# Nanobody replacements at the interface with a viral terminal repeat-encoded protein

The target was a viral terminal repeat-encoded protein: MLKMKINQLNNAKKLYETLFAIEFDSTIEEDWTIDNDSLEAKLFLELSDEGKKVYAMSHAKQWANIVMDMEEEEYRSYYGNDLDYILEEM

The starting binder was a nanobody, numbered sequentially along its chain: QVQLVESGGGSVQAGGSLRLSCAASGNIRRIFVLGWFRQAPGKEREGVAALNVYIGITYYADSVKGRFTVSLDNAKNTVYLQMNSLKPEDTALYYCAAKLMTPRGQRLGGKDLDYWGQGTQVTVSA

Co-folded model of the target and the binder:
């Protein structure tokens, strides 16, 4: 498998948008009450509904930016082949 | 790797003030939450204050609300804990901690990647 940076792919924009959506939805849908002793859980649980969306947007945007800068080996450690259908598009 | 170095601890009489600093270095782009914990002798470590580094949302334990303020200087990659109106029960070893951003529910799991400083002692005498 060729070594390449994720941001150099032809469909990089679609991958970014998919990564953002996954992280936003996962953050909103997570049951934060399971481990509410962590500082992150305490931060999230005190937010209004709109504040929670802003928090999730911040996480999703920054994580997607980090992923787009990864080398393939690091990317695969998080996603394996799960998003390869996007890489096959276009 | 992230390194966290605390400073600013010391001894003060009740009613006094101290400001703790925590300088972050290394791969700091992944840091999502910076916070302060404390541990008094014979007690469990407890969360004191935290800050989301991107949107500035803060948390405070009830025991310190109104007295402690957490803040961030992005230019210096340093989080501060301003502690006013100190009480003897605030005596503890204070730790800076960073929670790294991880994907929610991904293959590596959402397990916290916590980095901790070595701590700075705060002693408040009656």
């Amino acid at each position: 498998m060729l070594k390449m940076k994720i941001n150099q792919l032809n469909n990089a924009k679609k991958l970014y948008e998919t990564l953002f959506a996954i992280e936003f939805d996962s953050t909103i849908e997570e049951d934060w009450t399971i481990d509410n002793d962590s500082l992150e859980a305490k931060l999230f649980l005190e937010l209004s509904d709109e504040g929670k969306k802003v928090y999730a947007m911040s996480h999703a945007k920054q994580w997607a930016n980090i992923v787009m800068d990864m080398e393939e080996e690091e990317y695969r450690s998080y996603y394996g082949n799960d998003l390869d259908y996007i890489l096959e598009e276009m | 790797q992230v390194q966290l170095v605390e400073s600013g601890g010391g001894s003060v009489q009740a009613g006094g003030s101290l400001r703790l600093s925590c300088a972050a270095s290394g791969n700091i782009r992944r840091i999502f939450v910076l916070g302060w914990f404390r541990q008094a002798p014979g007690k469990e470590r407890e969360g004191v204050a935290a800050l989301n580094v991107y949107i500035g949302i803060t948390y405070y334990a009830d025991s310190v609300k109104g007295r402690f303020t957490v803040s961030l200087d992005n230019a210096k990659n340093t989080v501060y804990l301003q502690m006013n109106s100190l009480k003897p029960e605030d005596t503890a070893l204070y730790y800076c901690a960073a929670k790294l951003m991880t994907p929610r529910g991904q293959r590596l799991g959402g397990k916290d990647l916590d980095y901790w400083g070595q701590g700075t002692q705060v002693t408040v005498s009656a």

All structures and binding effects described here were predicted by computation, and none was measured.

## CDR2 and the target surface around Tyr55

In round 1, I55K was predicted to be harmful relative to the starting design, which served as the first reference. Binder Ile55 had rested against target Val54 and Tyr55, whereas the lysine variant could not be placed reliably on the target. A charged side chain probably suited this nonpolar patch poorly.

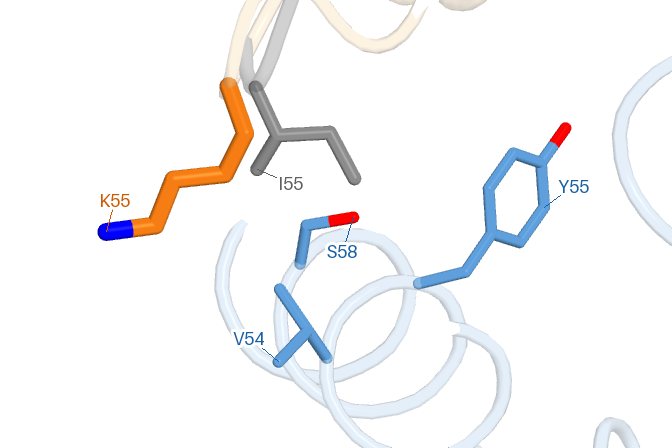
I55K is shown beside target Val54, Tyr55 and Ser58, with the old side chain in gray, the new one in orange and target residues in blue. Throughout, dashed lines are the polar contacts of just the one model drawn; the discussion ignores those that don't recur across predictions.

Round 2 tested I55F, which was also expected to hurt. Phenylalanine kept the position hydrophobic, yet no dependable binding geometry emerged. Together with the lysine result, this suggested that the patch at target Val54 and Tyr55 favored the compact shape of isoleucine as well as its nonpolar character.

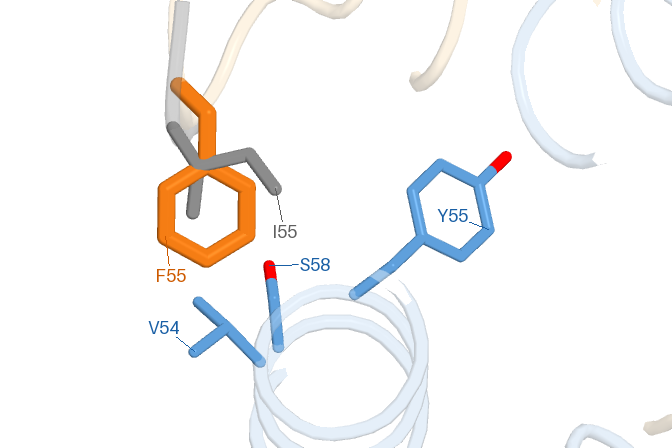
I55F is shown with target Val54, Tyr55 and Ser58.

T58A, in round 3, was predicted to be harmless but brought no gain, and it was not kept. Binder Thr58 had only grazed target Leu43 and Glu46, and alanine made no persistent contact. Little appeared to depend on the threonine hydroxyl.

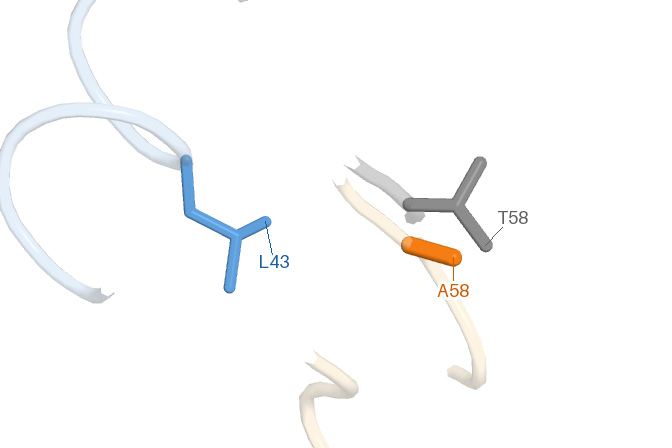
T58A is shown near target Leu43.

## CDR3 and the acidic patch

The round 4 replacement, R104L, was expected to hurt. Binder Arg104 had formed salt bridges with target Glu30 and Glu40, lain against Ser26, Thr27 and Trp32, and made a backbone hydrogen bond to Glu23. With leucine, the modelled complex became uncertain, plausibly because a shorter, neutral side chain could not pair with the acidic groups.

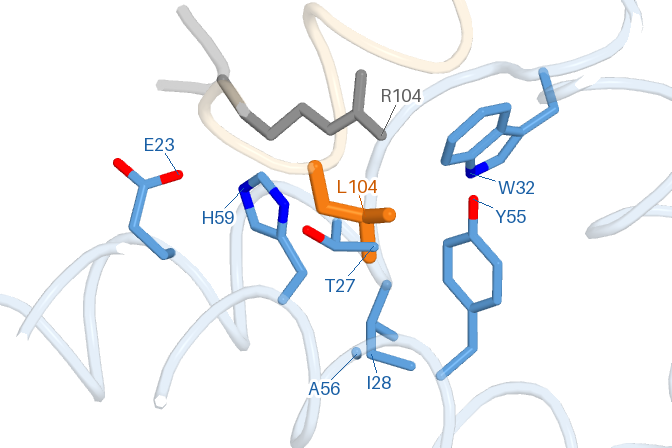
R104L is laid onto the earlier design's pose, with target residues including Glu23, Thr27, Trp32 and His59.

In round 5, K99L was predicted to make no appreciable difference, and the reference stood. Binder Leu99 still touched target Glu40 but lacked the lysine's salt bridge. An unfavorable approach between binder Asp112 and the same glutamate also disappeared, which may have offset the loss.

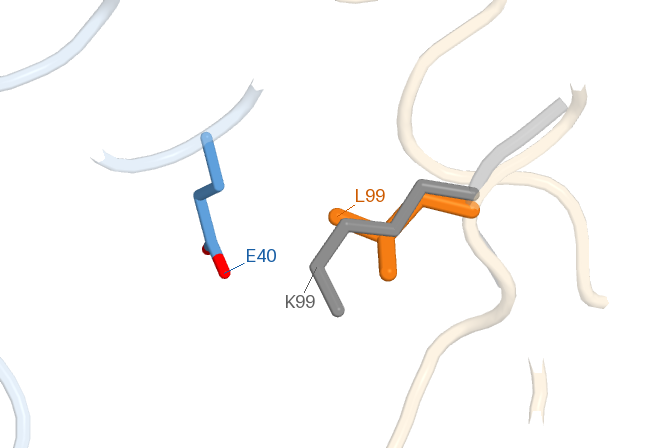
K99L is shown against target Glu40.

## The target helix bearing Leu39 and Leu43

Round 6 introduced A50T, with a harmful predicted effect. The methyl group of binder Ala50 had sat against target Leu39, and the threonine variant had no well-defined placement. The space beside the leucine may have been too tight or too nonpolar for a branched side chain carrying a hydroxyl.

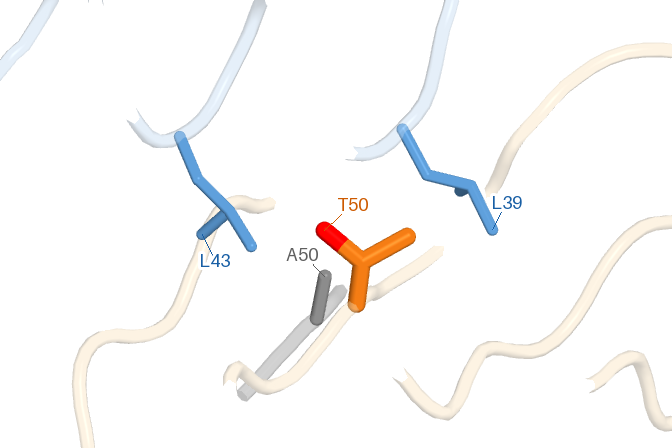
A50T is shown with target Leu39 and Leu43.

Y59K was expected to hurt in round 7. Binder Tyr59 had stretched across target Lys42, Leu43 and Glu46. Although lysine could in principle pair with the glutamate, no trustworthy complex was obtained. Loss of the broad ring and repulsion from target Lys42 were both possible causes.

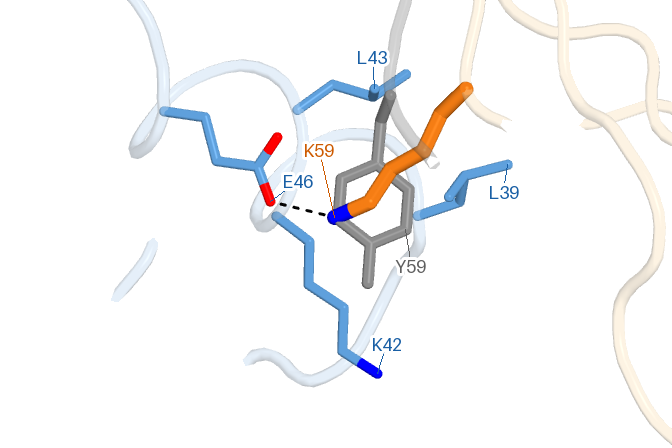
Y59K is shown alongside target Leu39, Lys42, Leu43 and Glu46.

## CDR3 and the target's aromatic residues

In round 8, M101F was predicted to be harmful. Binder Met101 had nestled among target His59, Gln62 and Trp63, but the variant could not be positioned with confidence. A rigid phenyl ring was probably too bulky for a site that had accommodated flexible methionine.

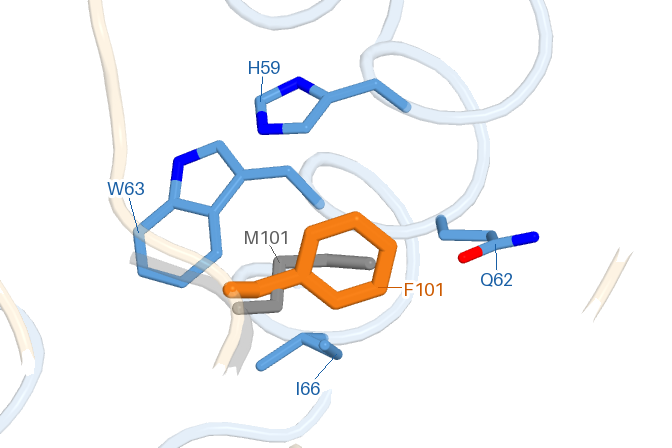
M101F is shown among target His59, Gln62, Trp63 and Ile66.

Round 9 brought R107F, which was expected to hurt. Binder Arg107 had held no lasting contact with the target, and the variant's binding geometry was unresolved, so the contacts did not explain the result.

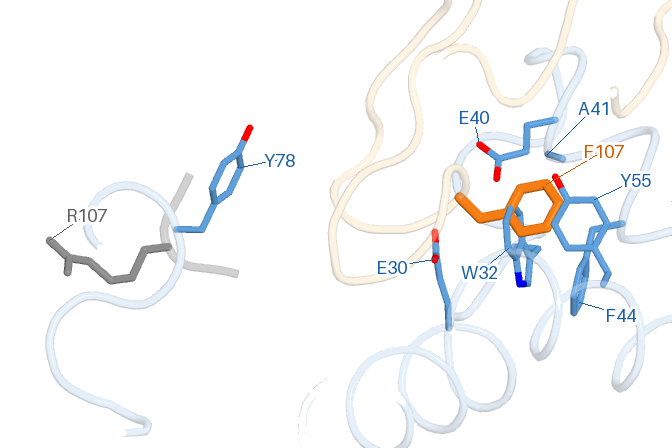
R107F is laid onto the earlier design's pose, with target residues including Glu30, Trp32, Glu40 and Phe44.

## The target's leucine patch

The prediction for I57R in round 10 was harmful. Binder Ile57 had packed against target Leu43 and Leu47, which arginine merely brushed. Binder Asn52 and Ile55 also lost contact with target Tyr55 and Val54, respectively, and the salt bridge from binder Arg29 to target Asp69 disappeared. Placing a charge on the leucines apparently loosened the wider interface.

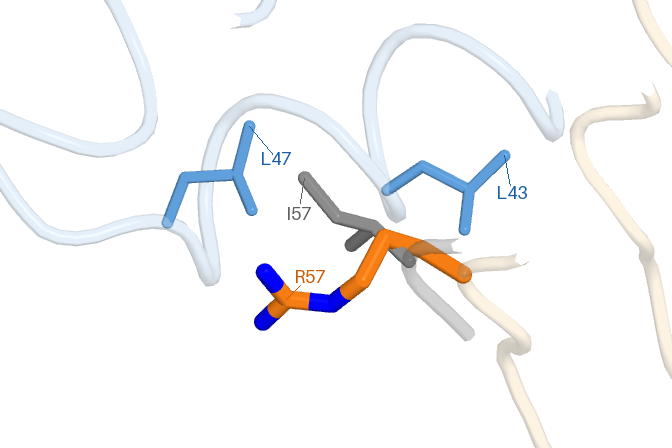
I57R is shown with target Leu43 and Leu47.

In round 11, G35D was expected to hurt, leaving the starting design as the reference. Binder Gly35 had been just within reach of target Leu39, and the aspartate variant gave no reliable arrangement. The replacement likely forced both volume and charge into a narrow, nonpolar space.

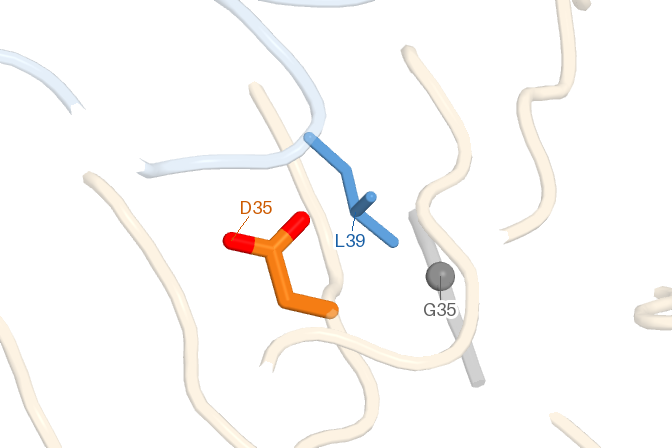
G35D is shown next to target Leu39.

## The binder loops around target His59 and Gln62

M101V, in round 12, was predicted to be helpful and became the new reference. Binder Val101 retained methionine's contacts with target His59, Gln62 and Trp63. Elsewhere, binder Phe32 gained contact with target Ser58, while some packing on target Leu39 and Tyr55 was lost. These exchanges did not clearly explain the gain, although a compact, branched side chain may have fitted with less loss of flexibility.

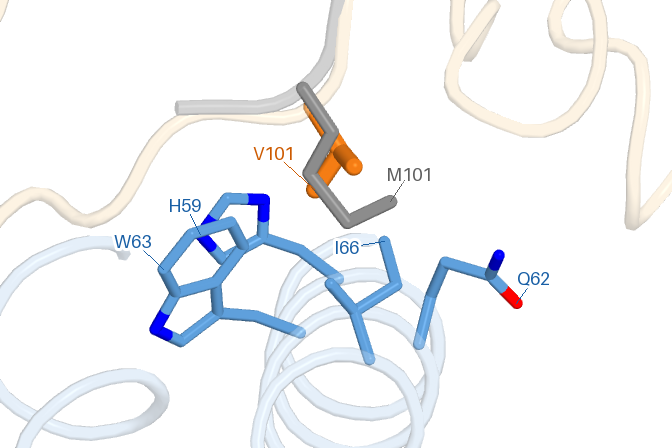
M101V is shown among target His59, Gln62, Trp63 and Ile66.

Round 13 added L34I to the Val101 reference, a replacement predicted to be harmless. Neither side chain at binder position 34 engaged the target steadily. Other contacts appeared, including those of binder Ala50 and Tyr59 with target Leu39, but there was no net benefit and binder Leu34 was retained.

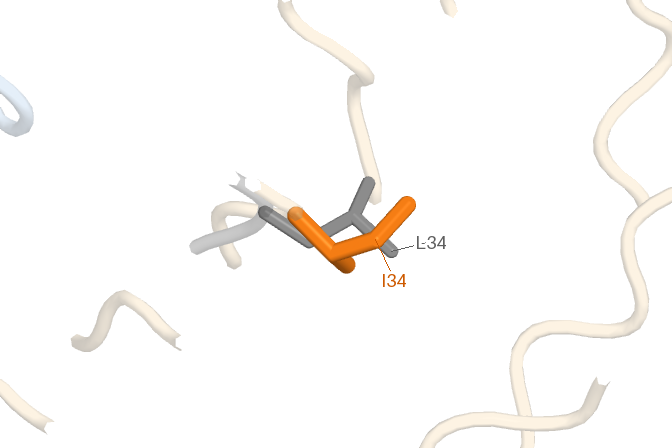
L34I is shown with no target residue close enough to be drawn.

In round 14, V101I was expected to help and was carried forward. Binder Ile101 met the same target residues as valine: His59, Gln62 and Trp63. Binder Ala50 and Asn52 regained target Leu39 and Tyr55, respectively, while binder Arg104 traded its salt bridge with target Glu30 for a hydrogen bond to Thr27. Across the side chains tried, the site seemed to favor branching near the backbone, with isoleucine filling it better than valine while avoiding the bulk of phenylalanine.

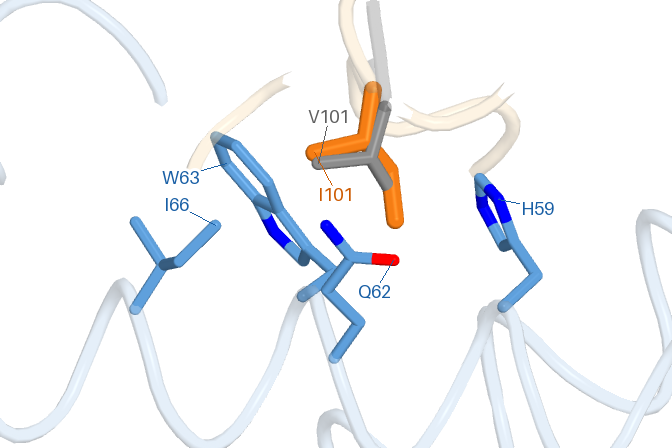
V101I is shown with target His59, Gln62, Trp63 and Ile66.

Y54P was predicted to be helpful in round 15, and it joined Ile101 in the reference. Binder Tyr54 had leaned on target Gln62, whereas proline settled against target Ser58. A salt bridge also formed between binder Lys65 and target Glu46, although some packing on target Leu43 was lost. Proline restricts the backbone and may have held CDR2 in a shape suited to the helix.

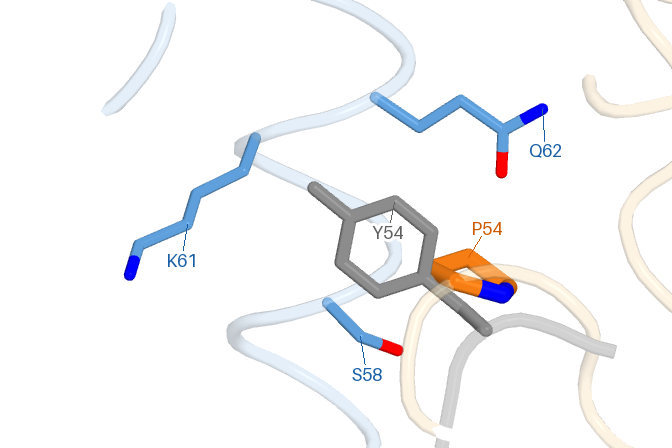
Y54P is shown beside target Ser58, Lys61 and Gln62.

Round 16 tested F32N, which was expected to hurt. Binder Phe32 had packed among target Trp32, Tyr55 and His59, and asparagine instead formed hydrogen bonds to target Tyr55 and Gln62. Binder Asn52 and Pro54 lost their hold on target Ser58, and binder Thr102 lost its backbone hydrogen bond to target His59. The new polar contacts apparently could not replace the aromatic packing.

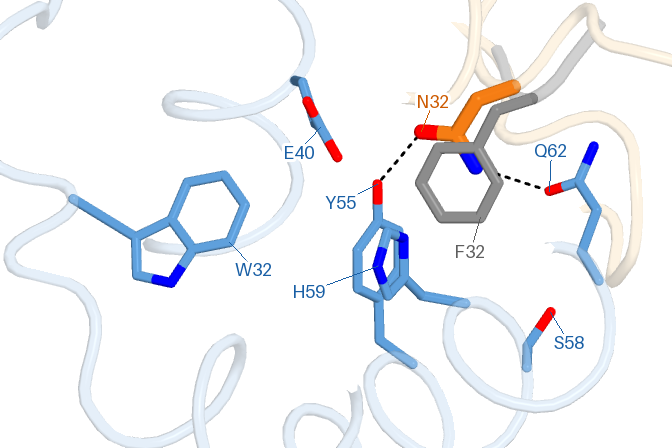
F32N is shown with target residues including Trp32, Tyr55, His59 and Gln62.

## The CDR3 edge near target Tyr78

In round 17, G110P was predicted to be neutral and was not adopted. Binder Gly110 had no stable partner on the target, and proline only skimmed target Tyr78. Added contacts along the loop, including a hydrogen bond from binder Arg104 to target His59, brought no overall advantage.

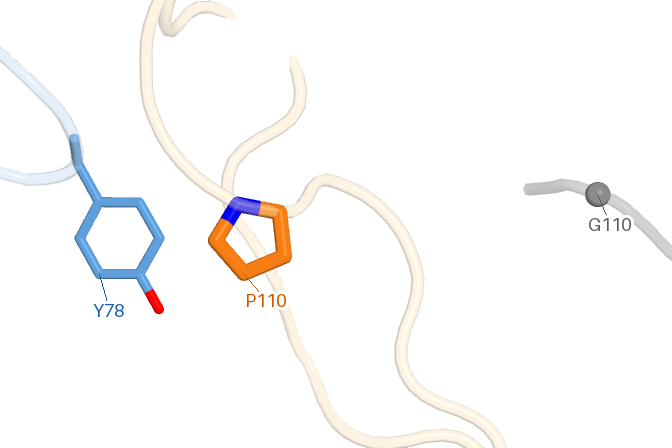
G110P is shown near target Tyr78, with the old binder laid onto the new pose.

L108F, in round 18, was expected neither to help nor to hurt, so the reference was unchanged. Neither leucine nor phenylalanine at binder position 108 touched the target consistently, which probably left the larger ring with nothing to contribute.

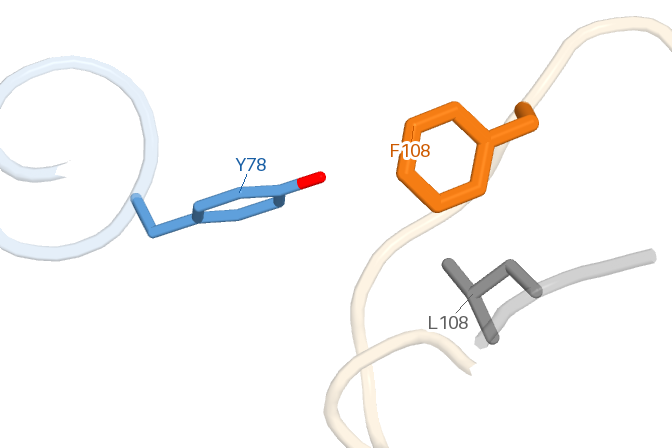
L108F is shown near target Tyr78, with the old binder laid onto the new pose.

## CDR1 and the target's aromatic cluster

Round 19 introduced F32K, which was predicted to be severely harmful. Binder Lys32 still lay against target Tyr55 and His59, and it added a salt bridge to Glu40 and a hydrogen bond to His59. As with asparagine, however, contact with target Trp32 was lost, along with the links from binder Asn52 and Pro54 to target Ser58 and from binder Thr102 to target His59. Both variants pointed to a need for the ring, and the cost of burying a charge may have explained the larger penalty here.

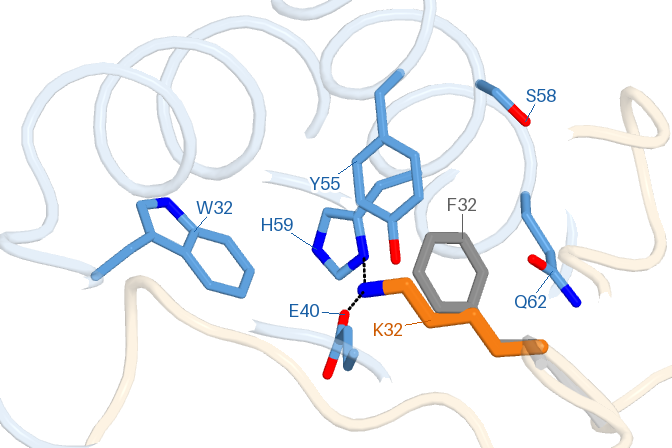
F32K is shown with target residues including Trp32, Glu40, Tyr55 and His59.

## The whole interface

The best design carried Y54P/M101I and was predicted to be a large improvement on the start, with a confidently modelled interface.

Its sequence was: QVQLVESGGGSVQAGGSLRLSCAASGNIRRIFVLGWFRQAPGKEREGVAALNVPIGITYYADSVKGRFTVSLDNAKNTVYLQMNSLKPEDTALYYCAAKLITPRGQRLGGKDLDYWGQGTQVTVSA

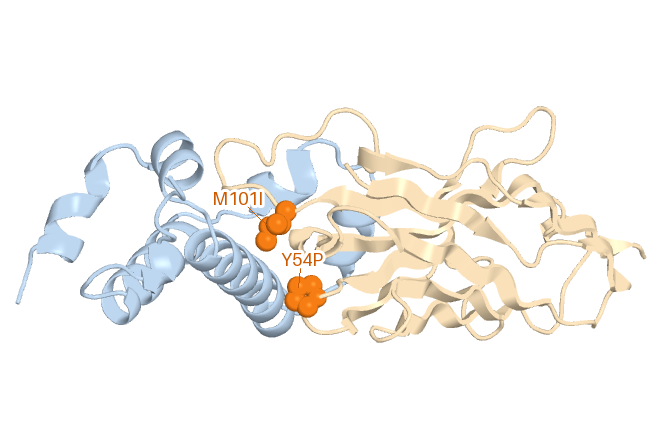
The whole final complex is shown with the target in pale blue, the binder in pale orange and the Y54P/M101I side chains as orange spheres.

The predictions favored a binder with closely fitted nonpolar side chains against the target's helices. Binder position 101 did best with a branched aliphatic residue, particularly isoleucine, against target His59, Gln62 and Trp63. Proline was preferred to tyrosine at binder position 54, beside target Ser58, and position 32 favored its aromatic ring among target Trp32, Tyr55 and His59.

The predictions also supported keeping binder Ile55 on target Val54, binder Ile57 and Tyr59 on the target's leucine-bearing helix, and small residues at binder positions 35 and 50, near target Leu39. Arginine was favored at binder positions 104 and 107, which in the best design paired with target Asp31 and lay against target Trp32, respectively. Binder positions 34, 58, 99, 108 and 110 tolerated the replacements tried, without benefit.

The changes to avoid, by these predictions, were charged or polar groups on the nonpolar patches, phenyl rings at binder positions 55 and 101, and hydrophobic replacements of the CDR3 arginines. At binder position 32, new hydrogen bonds or a salt bridge were not expected to make up for lost aromatic packing.